The target was a bacterial RNase H type-1 domain-containing protein: MHKKIKIYTDGGARGNPGPAGCGAVIIDENNKIVAQYKKYLGEQTNNFAEYSAVILALAEAKKMPLCQGLEIEVLMDSELAVKQLNREYKVKNQELAKLFVKIYNLQHSFKLVNFFHVPREMNRQADLLVNEVIDEAMK

The starting binder was a nanobody, numbered here sequentially along its chain: EVQLVESGGGLVQPGGSLTLSCAASGFTFKLHLMAWYRQAPGKKRELVAYITISGSPRYMKSVKGRFTISRDNAKNSVYLQMNSLRAEDTAVYYCAAHSAYRARFYWGQGTLVTVSS

The predicted pose of the binder on its target:
């Protein structure tokens, strides 16, 4: 197997829009969790949260020596976001377009960034981080 | 060492059928969600179908009703029965394994399916 860094990302809102958060789980080449990040986003849509999760993930990975110059596989449970980030679907929303540009710029810190759609059941650890950060914010 | 070895790819006419197999080793197969992905020429790899640890199958819209995923935990194997094949089903098909508990994700090497007249 070729050495690659895997990052599970998830973003979600309670309501659309509603209280939103994002999370990222970084997995090294030995399939070990090496970092987890979460961020409360305030009132946002689900798709905004999904893009924000990718931004969080890539920005934090950029700071990590083990990720620098490597291939990154970003694993997401949003088929729409994956198709948009792979440029198979257009990004029509102006706010999302700004996030798309941020993601595009962050990709240049790595050898290659690929996006894959995964079943929601495969993304539970990132989903947990989203729920944690929203729960914490709503106390 | 984790291995996922796909087999059963080949050339088939539109409307035909094909069964893909994936033999797994190097991990506890019964504790992993198993999936099939495909990559058509010039396109990104996309999810096709998956089967949970408990054996519950799920299908993407493009293949629902035509494809059947199954698993055999005794043989450490997952299968994809593909019926009513169409030209757009032409792709390299990849087996994948995922443990949600440990966030492990493994890819197979792929098997080519060609659907043409």
């Amino acid at each position: 197997m070729h050495k690659k860094i895997k990052i599970y990302t998830d973003g979600g809102a309670r309501g659309n829009p509603g209280p939103a958060g994002c999370g990222a789980v970084i997995i090294d080449e030995n399939n070990k969790i090496v970092a987890q990040y979460k961020k409360y986003l305030g009132e946002q849509t689900n798709n905004f949260a999904e893009y924000s999760a990718v931004i969080l993930a890539l920005a934090e990975a950029k700071k990590m020596p083990l990720c620098q110059g490597l291939e990154i596989e970003v694993l997401m449970d949003s088929e729409l976001a994956v198709k948009q980030l792979n440029r198979e679907y257009k990004v029509k929303n102006q706010e999302l377009a700004k996030l798309f540009v941020k993601i595009y710029n962050l990709q240049h810190s790595f050898k290659l960034v690929n996006f894959f759609h995964v079943p929601r059941e495969m993304n539970r650890q990132a989903d947990l981080l989203v729920n944690e950060v929203i729960d914490e914010a709503m106390k | 060492e984790v291995q996922l070895v796909e087999s059963g790819g080949g050339l088939v006419q539109p409307g035909g059928s094909l069964t893909l197999s994936c033999a797994a080793s190097g991990f506890t197969f019964k504790l992993h969600l198993m999936a099939w992905y495909r990559q058509a020429p010039g396109k990104k790899r996309e999810l096709v179908a998956y089967i949970t640890i408990s054996g519950s199958p799920r299908y993407m819209k493009s293949v629902k009703g035509r494809f059947t995923i199954s698993r055999d935990n005794a043989k450490n194997s997952v299968y994809l029965q593909m019926n009513s094949l169409r030209a757009e089903d032409t792709a390299v098909y990849y087996c994948a394994a995922h443990s949600a508990y440990r966030a492990r994700f493994y890819w197979g090497q792929g098997t080519l399916v060609t659907v043409s007249s």

All structures and outcomes were computational predictions, untested by experiment.

The first design carried H98Y, in the binder's CDR3 loop, and it came out far behind the start in the prediction. His98 had nestled against the target's Tyr8 and Met122, hydrogen bonding to Tyr8 and to the Met122 backbone. With tyrosine, the nanobody could not be placed reliably, perhaps because the longer side chain fitted poorly.

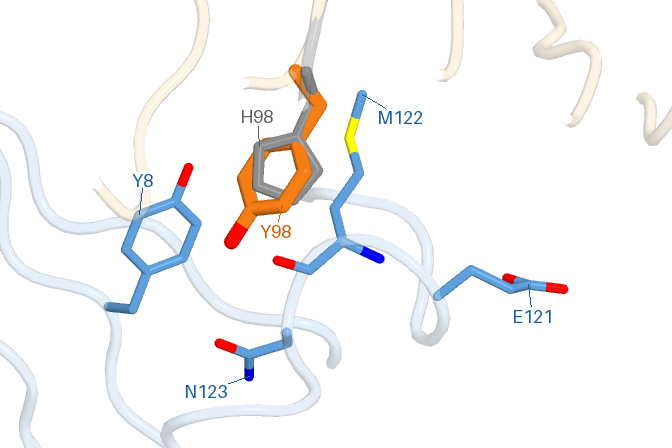
H98Y overlaid on the earlier pose, with the old side chain gray, the new one orange, and target Tyr8, Glu121, Met122 and Asn123 blue. In every panel, a dashed line is a polar contact in that particular model; a bond that most other predictions lack is treated as absent in the text.

At the same position, H98Q also scored far below the start. Glutamine can form hydrogen bonds, yet no convincing complex emerged, suggesting that a flexible polar group could not replace the ring's fit against the target's Tyr8 and Met122.

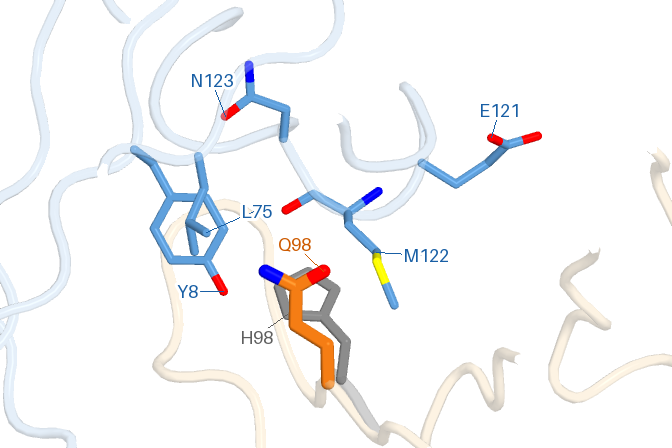
H98Q overlaid on the earlier pose, near target Tyr8, Leu75 and Met122.

Next door in CDR3, S99N came out ahead in the prediction. Neither serine nor asparagine touched the target consistently, so the contacts did not explain the gain. The nanobody with Asn99 became the working design.

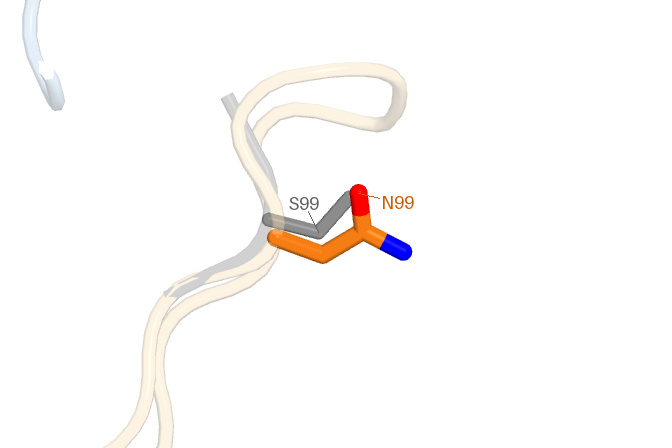
S99N, with no target residue close enough to be drawn.

In CDR1, L33R was predicted to diminish binding sharply. Leu33 had rested against the target's Met122, and with arginine the docking became uncertain. A long, charged side chain probably made a poor neighbor for that nonpolar methionine.

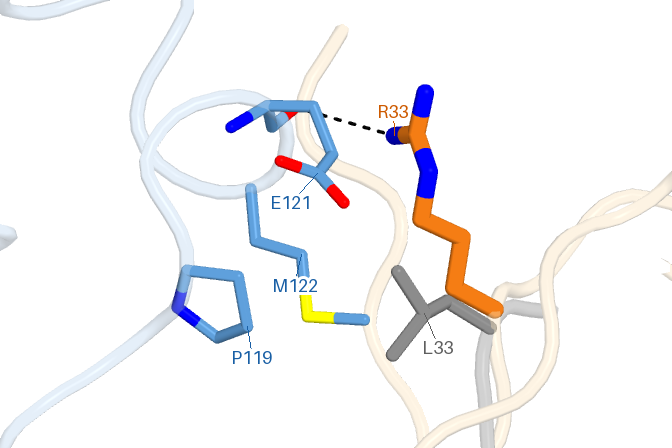
L33R beside target Pro119, Glu121 and Met122.

Back in CDR3, A103D scored far below the working design. Alanine's methyl group had touched the target's Ile33, whereas aspartate left the binder without a dependable placement. The likely cost was stripping water from a negative charge to set it against a hydrophobic surface.

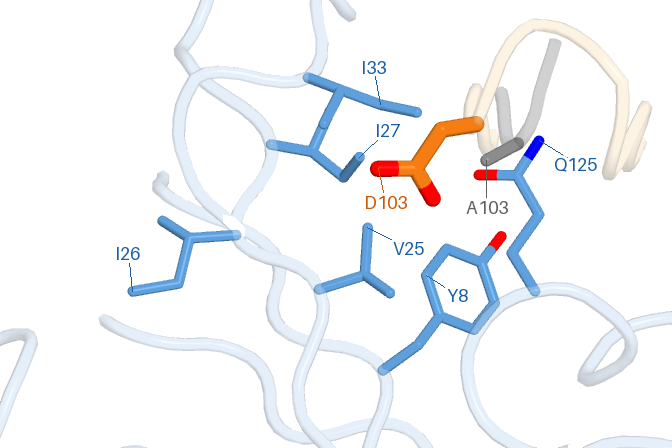
A103D overlaid on the earlier pose, near target Tyr8, Ile27, Ile33 and Gln125.

The design with Y50L, in CDR2, was expected to be a much weaker binder. Tyr50 had lain against the target's Pro119 and Glu121 while hydrogen bonding to that glutamate. Leucine offered neither a flat ring nor a hydroxyl, which may be why no clear binding mode appeared.

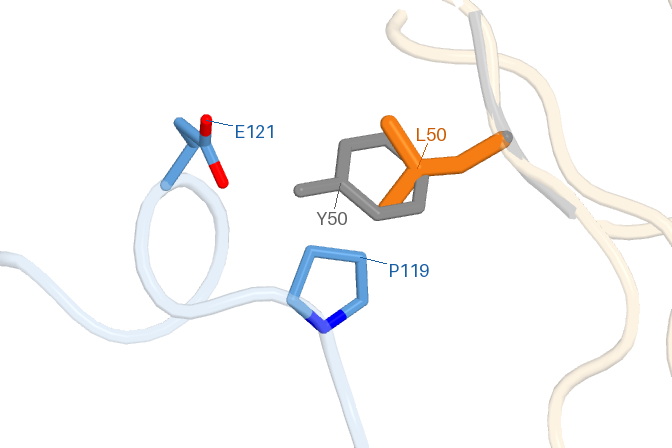
Y50L overlaid on the earlier pose, beside target Pro119 and Glu121.

The CDR3 mutation F105Q was predicted to be strongly deleterious. Phe105 had pressed against the target's Lys6, Leu75 and Met122, with a hydrogen bond from its own backbone to Lys6. Glutamine gave no trustworthy complex, plausibly because an amide covered this largely greasy patch poorly.

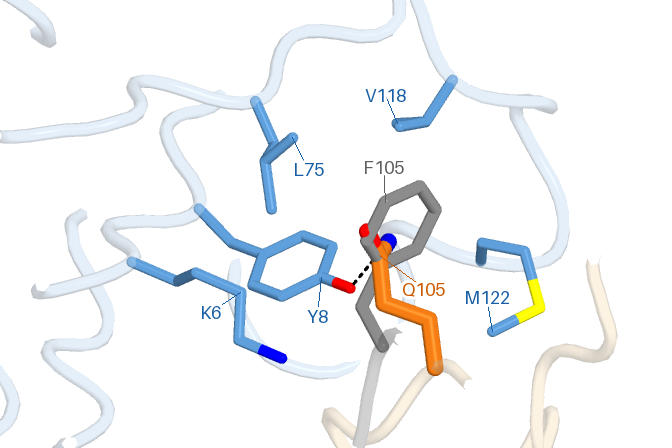
F105Q among target Lys6, Tyr8, Leu75, Val118 and Met122.

F105L likewise came out far behind in the prediction. Leucine kept the position hydrophobic, but the nanobody's placement was again doubtful. The surface around the target's Leu75 and Met122 seemed to need the size and shape of the phenyl ring as well.

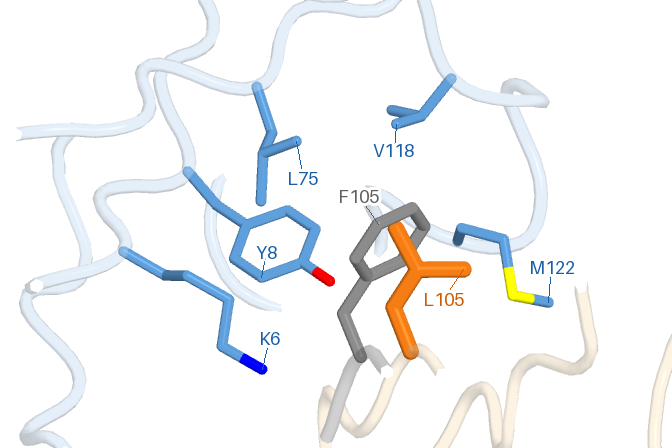
F105L among target Lys6, Tyr8, Leu75, Val118 and Met122.

Returning to binder position 98, H98T was predicted to be neutral. Threonine kept a hydrogen bond to the target's Tyr8 and still touched Met122, while giving up the packing against Tyr8 and the bond to the Met122 backbone. Those interactions were apparently dispensable, but with nothing gained, the working design kept histidine.

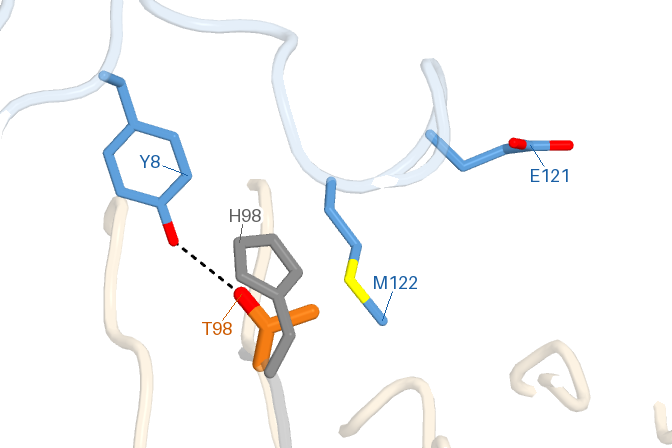
H98T beside target Tyr8, Glu121 and Met122.

Further along CDR3, Y101N scored about level with the working design. The hydrogen bond to the target's Gln125 survived, presumably because it came from the binder's backbone. The binder's Ala100 also picked up a contact with the target's Arg124, to no evident benefit, and the mutation was not kept.

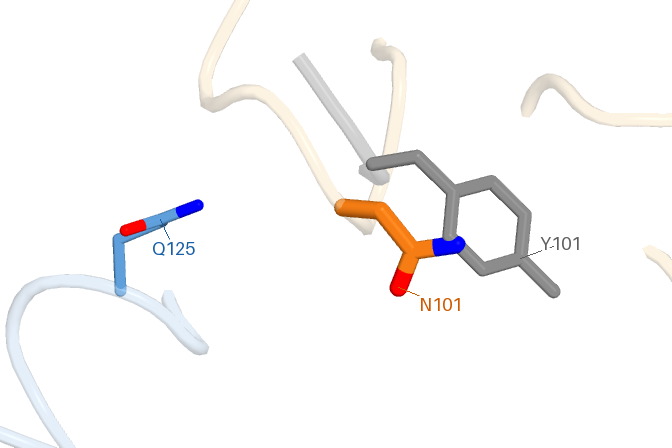
Y101N beside target Gln125.

The neighboring mutation, R102Y, was predicted to leave binding essentially unchanged. Arginine had only grazed the target's Asn31 and Gln125, and tyrosine brushed those residues and Ile33 just as lightly. This side chain seemed too peripheral to matter much, and Arg102 stayed.

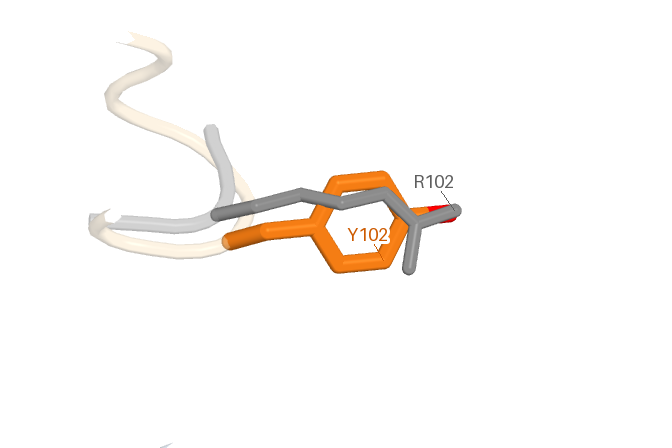
R102Y, with no target residue near enough to be drawn.

With F105Y, the nanobody was expected to be a far weaker binder. The mutation added only a hydroxyl to the ring that had met the target's Lys6, Leu75 and Met122, yet the complex was no longer well defined. Taken with glutamine and leucine, this suggested a snug site, selective for both shape and nonpolar character.

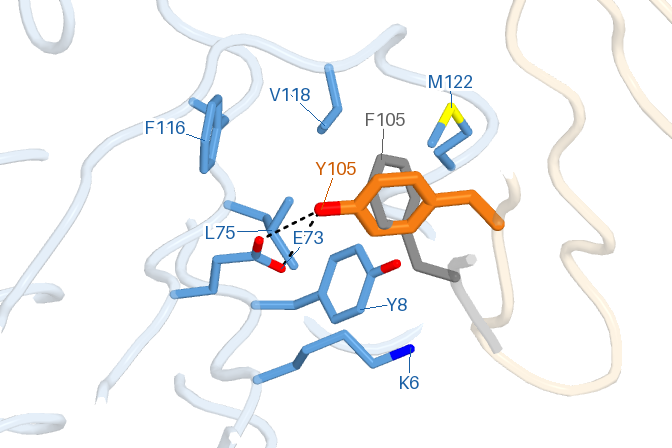
F105Y among target Lys6, Glu73, Leu75, Phe116 and Met122.

In CDR2, Y50K scored far below the working design. Lysine could in principle have paired with the target's Glu121, but no reliable arrangement was found. Opposite charge apparently could not make up for the ring against the target's Pro119 and the well-placed hydrogen bond.

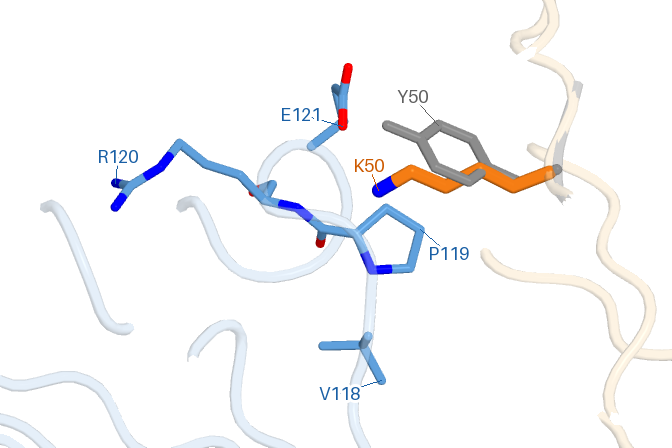
Y50K overlaid on the earlier pose, near target Val118, Pro119, Arg120 and Glu121.

Y50M, too, was predicted to diminish binding greatly. Methionine could not reproduce tyrosine's hydrogen bond to the target's Glu121, and the docking was unresolved. Since every replacement here removed both ring and hydroxyl, their contributions could not be separated.

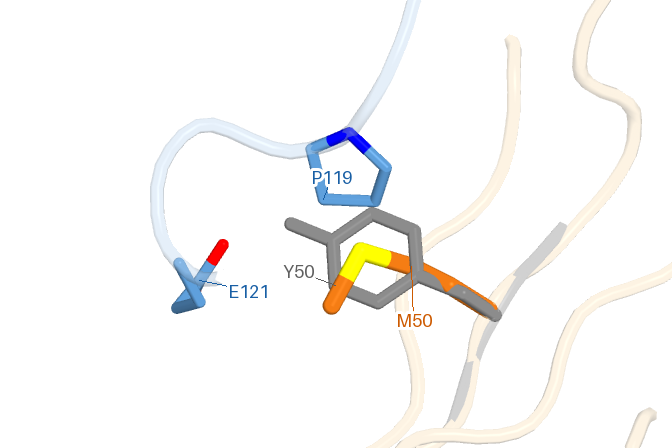
Y50M overlaid on the earlier pose, beside target Pro119 and Glu121.

In CDR3, H98F came out about even in the prediction and was not carried forward. Phenylalanine leaned on the target's Tyr8 and Met122 without histidine's hydrogen bonds, and the binder's Leu33 gained contact with the target's Pro119. Packing alone thus seemed sufficient. The contrast with H98Y might reflect tyrosine's hydroxyl, although that earlier design also lacked Asn99.

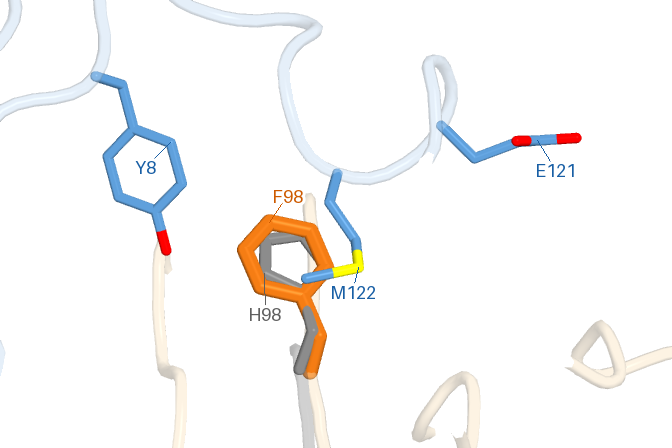
H98F beside target Tyr8, Glu121 and Met122.

A103L, in the same loop, was predicted to boost binding. Where alanine had reached only the target's Ile33, leucine also met Tyr8, Ile27 and Gln125. The binder's Glu46 gained a salt bridge to the target's Lys83, and its Leu33 touched the target's Pro119, while its Tyr101 lost the backbone bond to the target's Gln125. Fuller coverage of a hydrophobic patch was a likely reason, consistent with the poor showing of aspartate. Leu103 joined Asn99 in the working design.

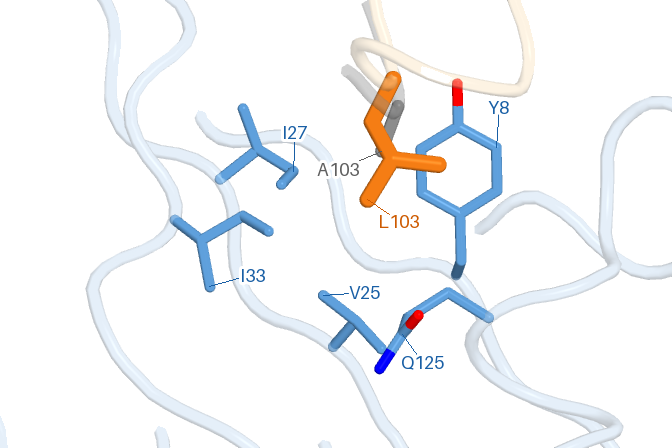
A103L among target Tyr8, Val25, Ile27, Ile33 and Gln125.

On that background, H98L scored far above the working design and was kept. Histidine had touched the target's Tyr8 and Met122 and hydrogen bonded to Tyr8, whereas leucine settled against Pro119 and Met122. The binder's Leu33 moved from those same residues to the target's Glu121. In the framework, Tyr37 replaced Arg45 against the target's Phe116, and Lys44 gained a hydrogen bond to the target's Asn114. A branched, nonpolar side chain may simply have fitted best, although the other replacements for His98 were made without Leu103.

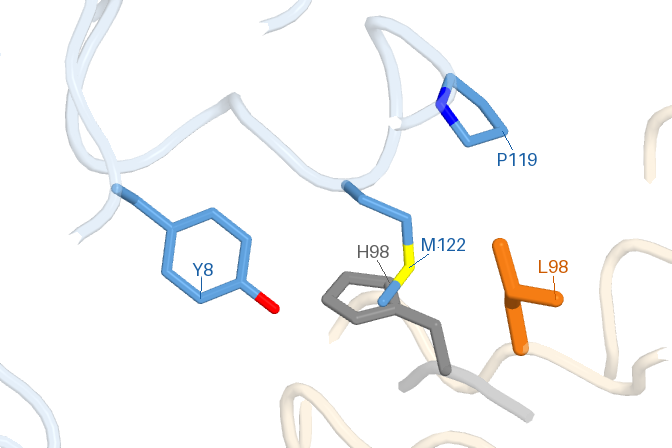
H98L beside target Tyr8, Pro119 and Met122.

The best design overall combined H98L, S99N and A103L. It had a confidently modelled interface and was expected to be a much stronger binder than the start: EVQLVESGGGLVQPGGSLTLSCAASGFTFKLHLMAWYRQAPGKKRELVAYITISGSPRYMKSVKGRFTISRDNAKNSVYLQMNSLRAEDTAVYYCAALNAYRLRFYWGQGTLVTVSS

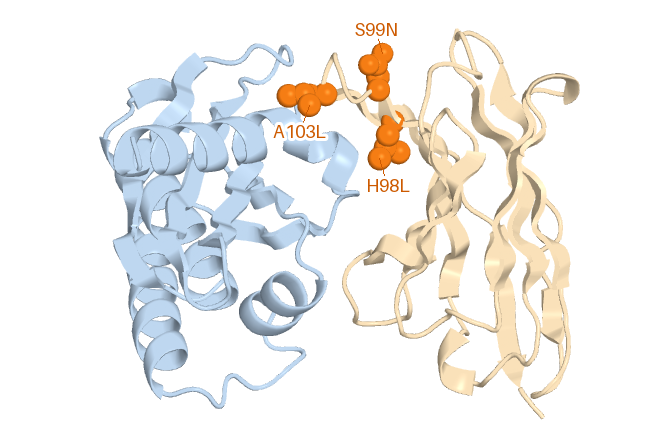
The final complex, with the target pale blue, the binder pale orange, and side chains that differ from the start as orange spheres.

For this target, the predictions favored a CDR3 with well-fitted nonpolar side chains. That meant leucine at binder position 98 against the target's Pro119 and Met122, leucine at 103 against its Tyr8 and Ile27, and phenylalanine at 105 over its Leu75, Phe116, Val118 and Met122. In CDR2, they favored tyrosine at 50, which both covered the target's Pro119 and hydrogen bonded to its Glu121. Asparagine at binder position 99 helped for reasons the contacts did not reveal, while 101 and 102 each tolerated the mutation tried. The binder's framework, including Tyr37, Leu47 and Trp107, completed the interface around the target's Phe116 and His117, though it was never varied.

The predictions argued against arginine at binder position 33, aspartate at 103, and glutamine or tyrosine at 98. They also disfavored every replacement tried for Tyr50 and Phe105, leucine included, so hydrophobicity appeared to help only where the shape suited the site.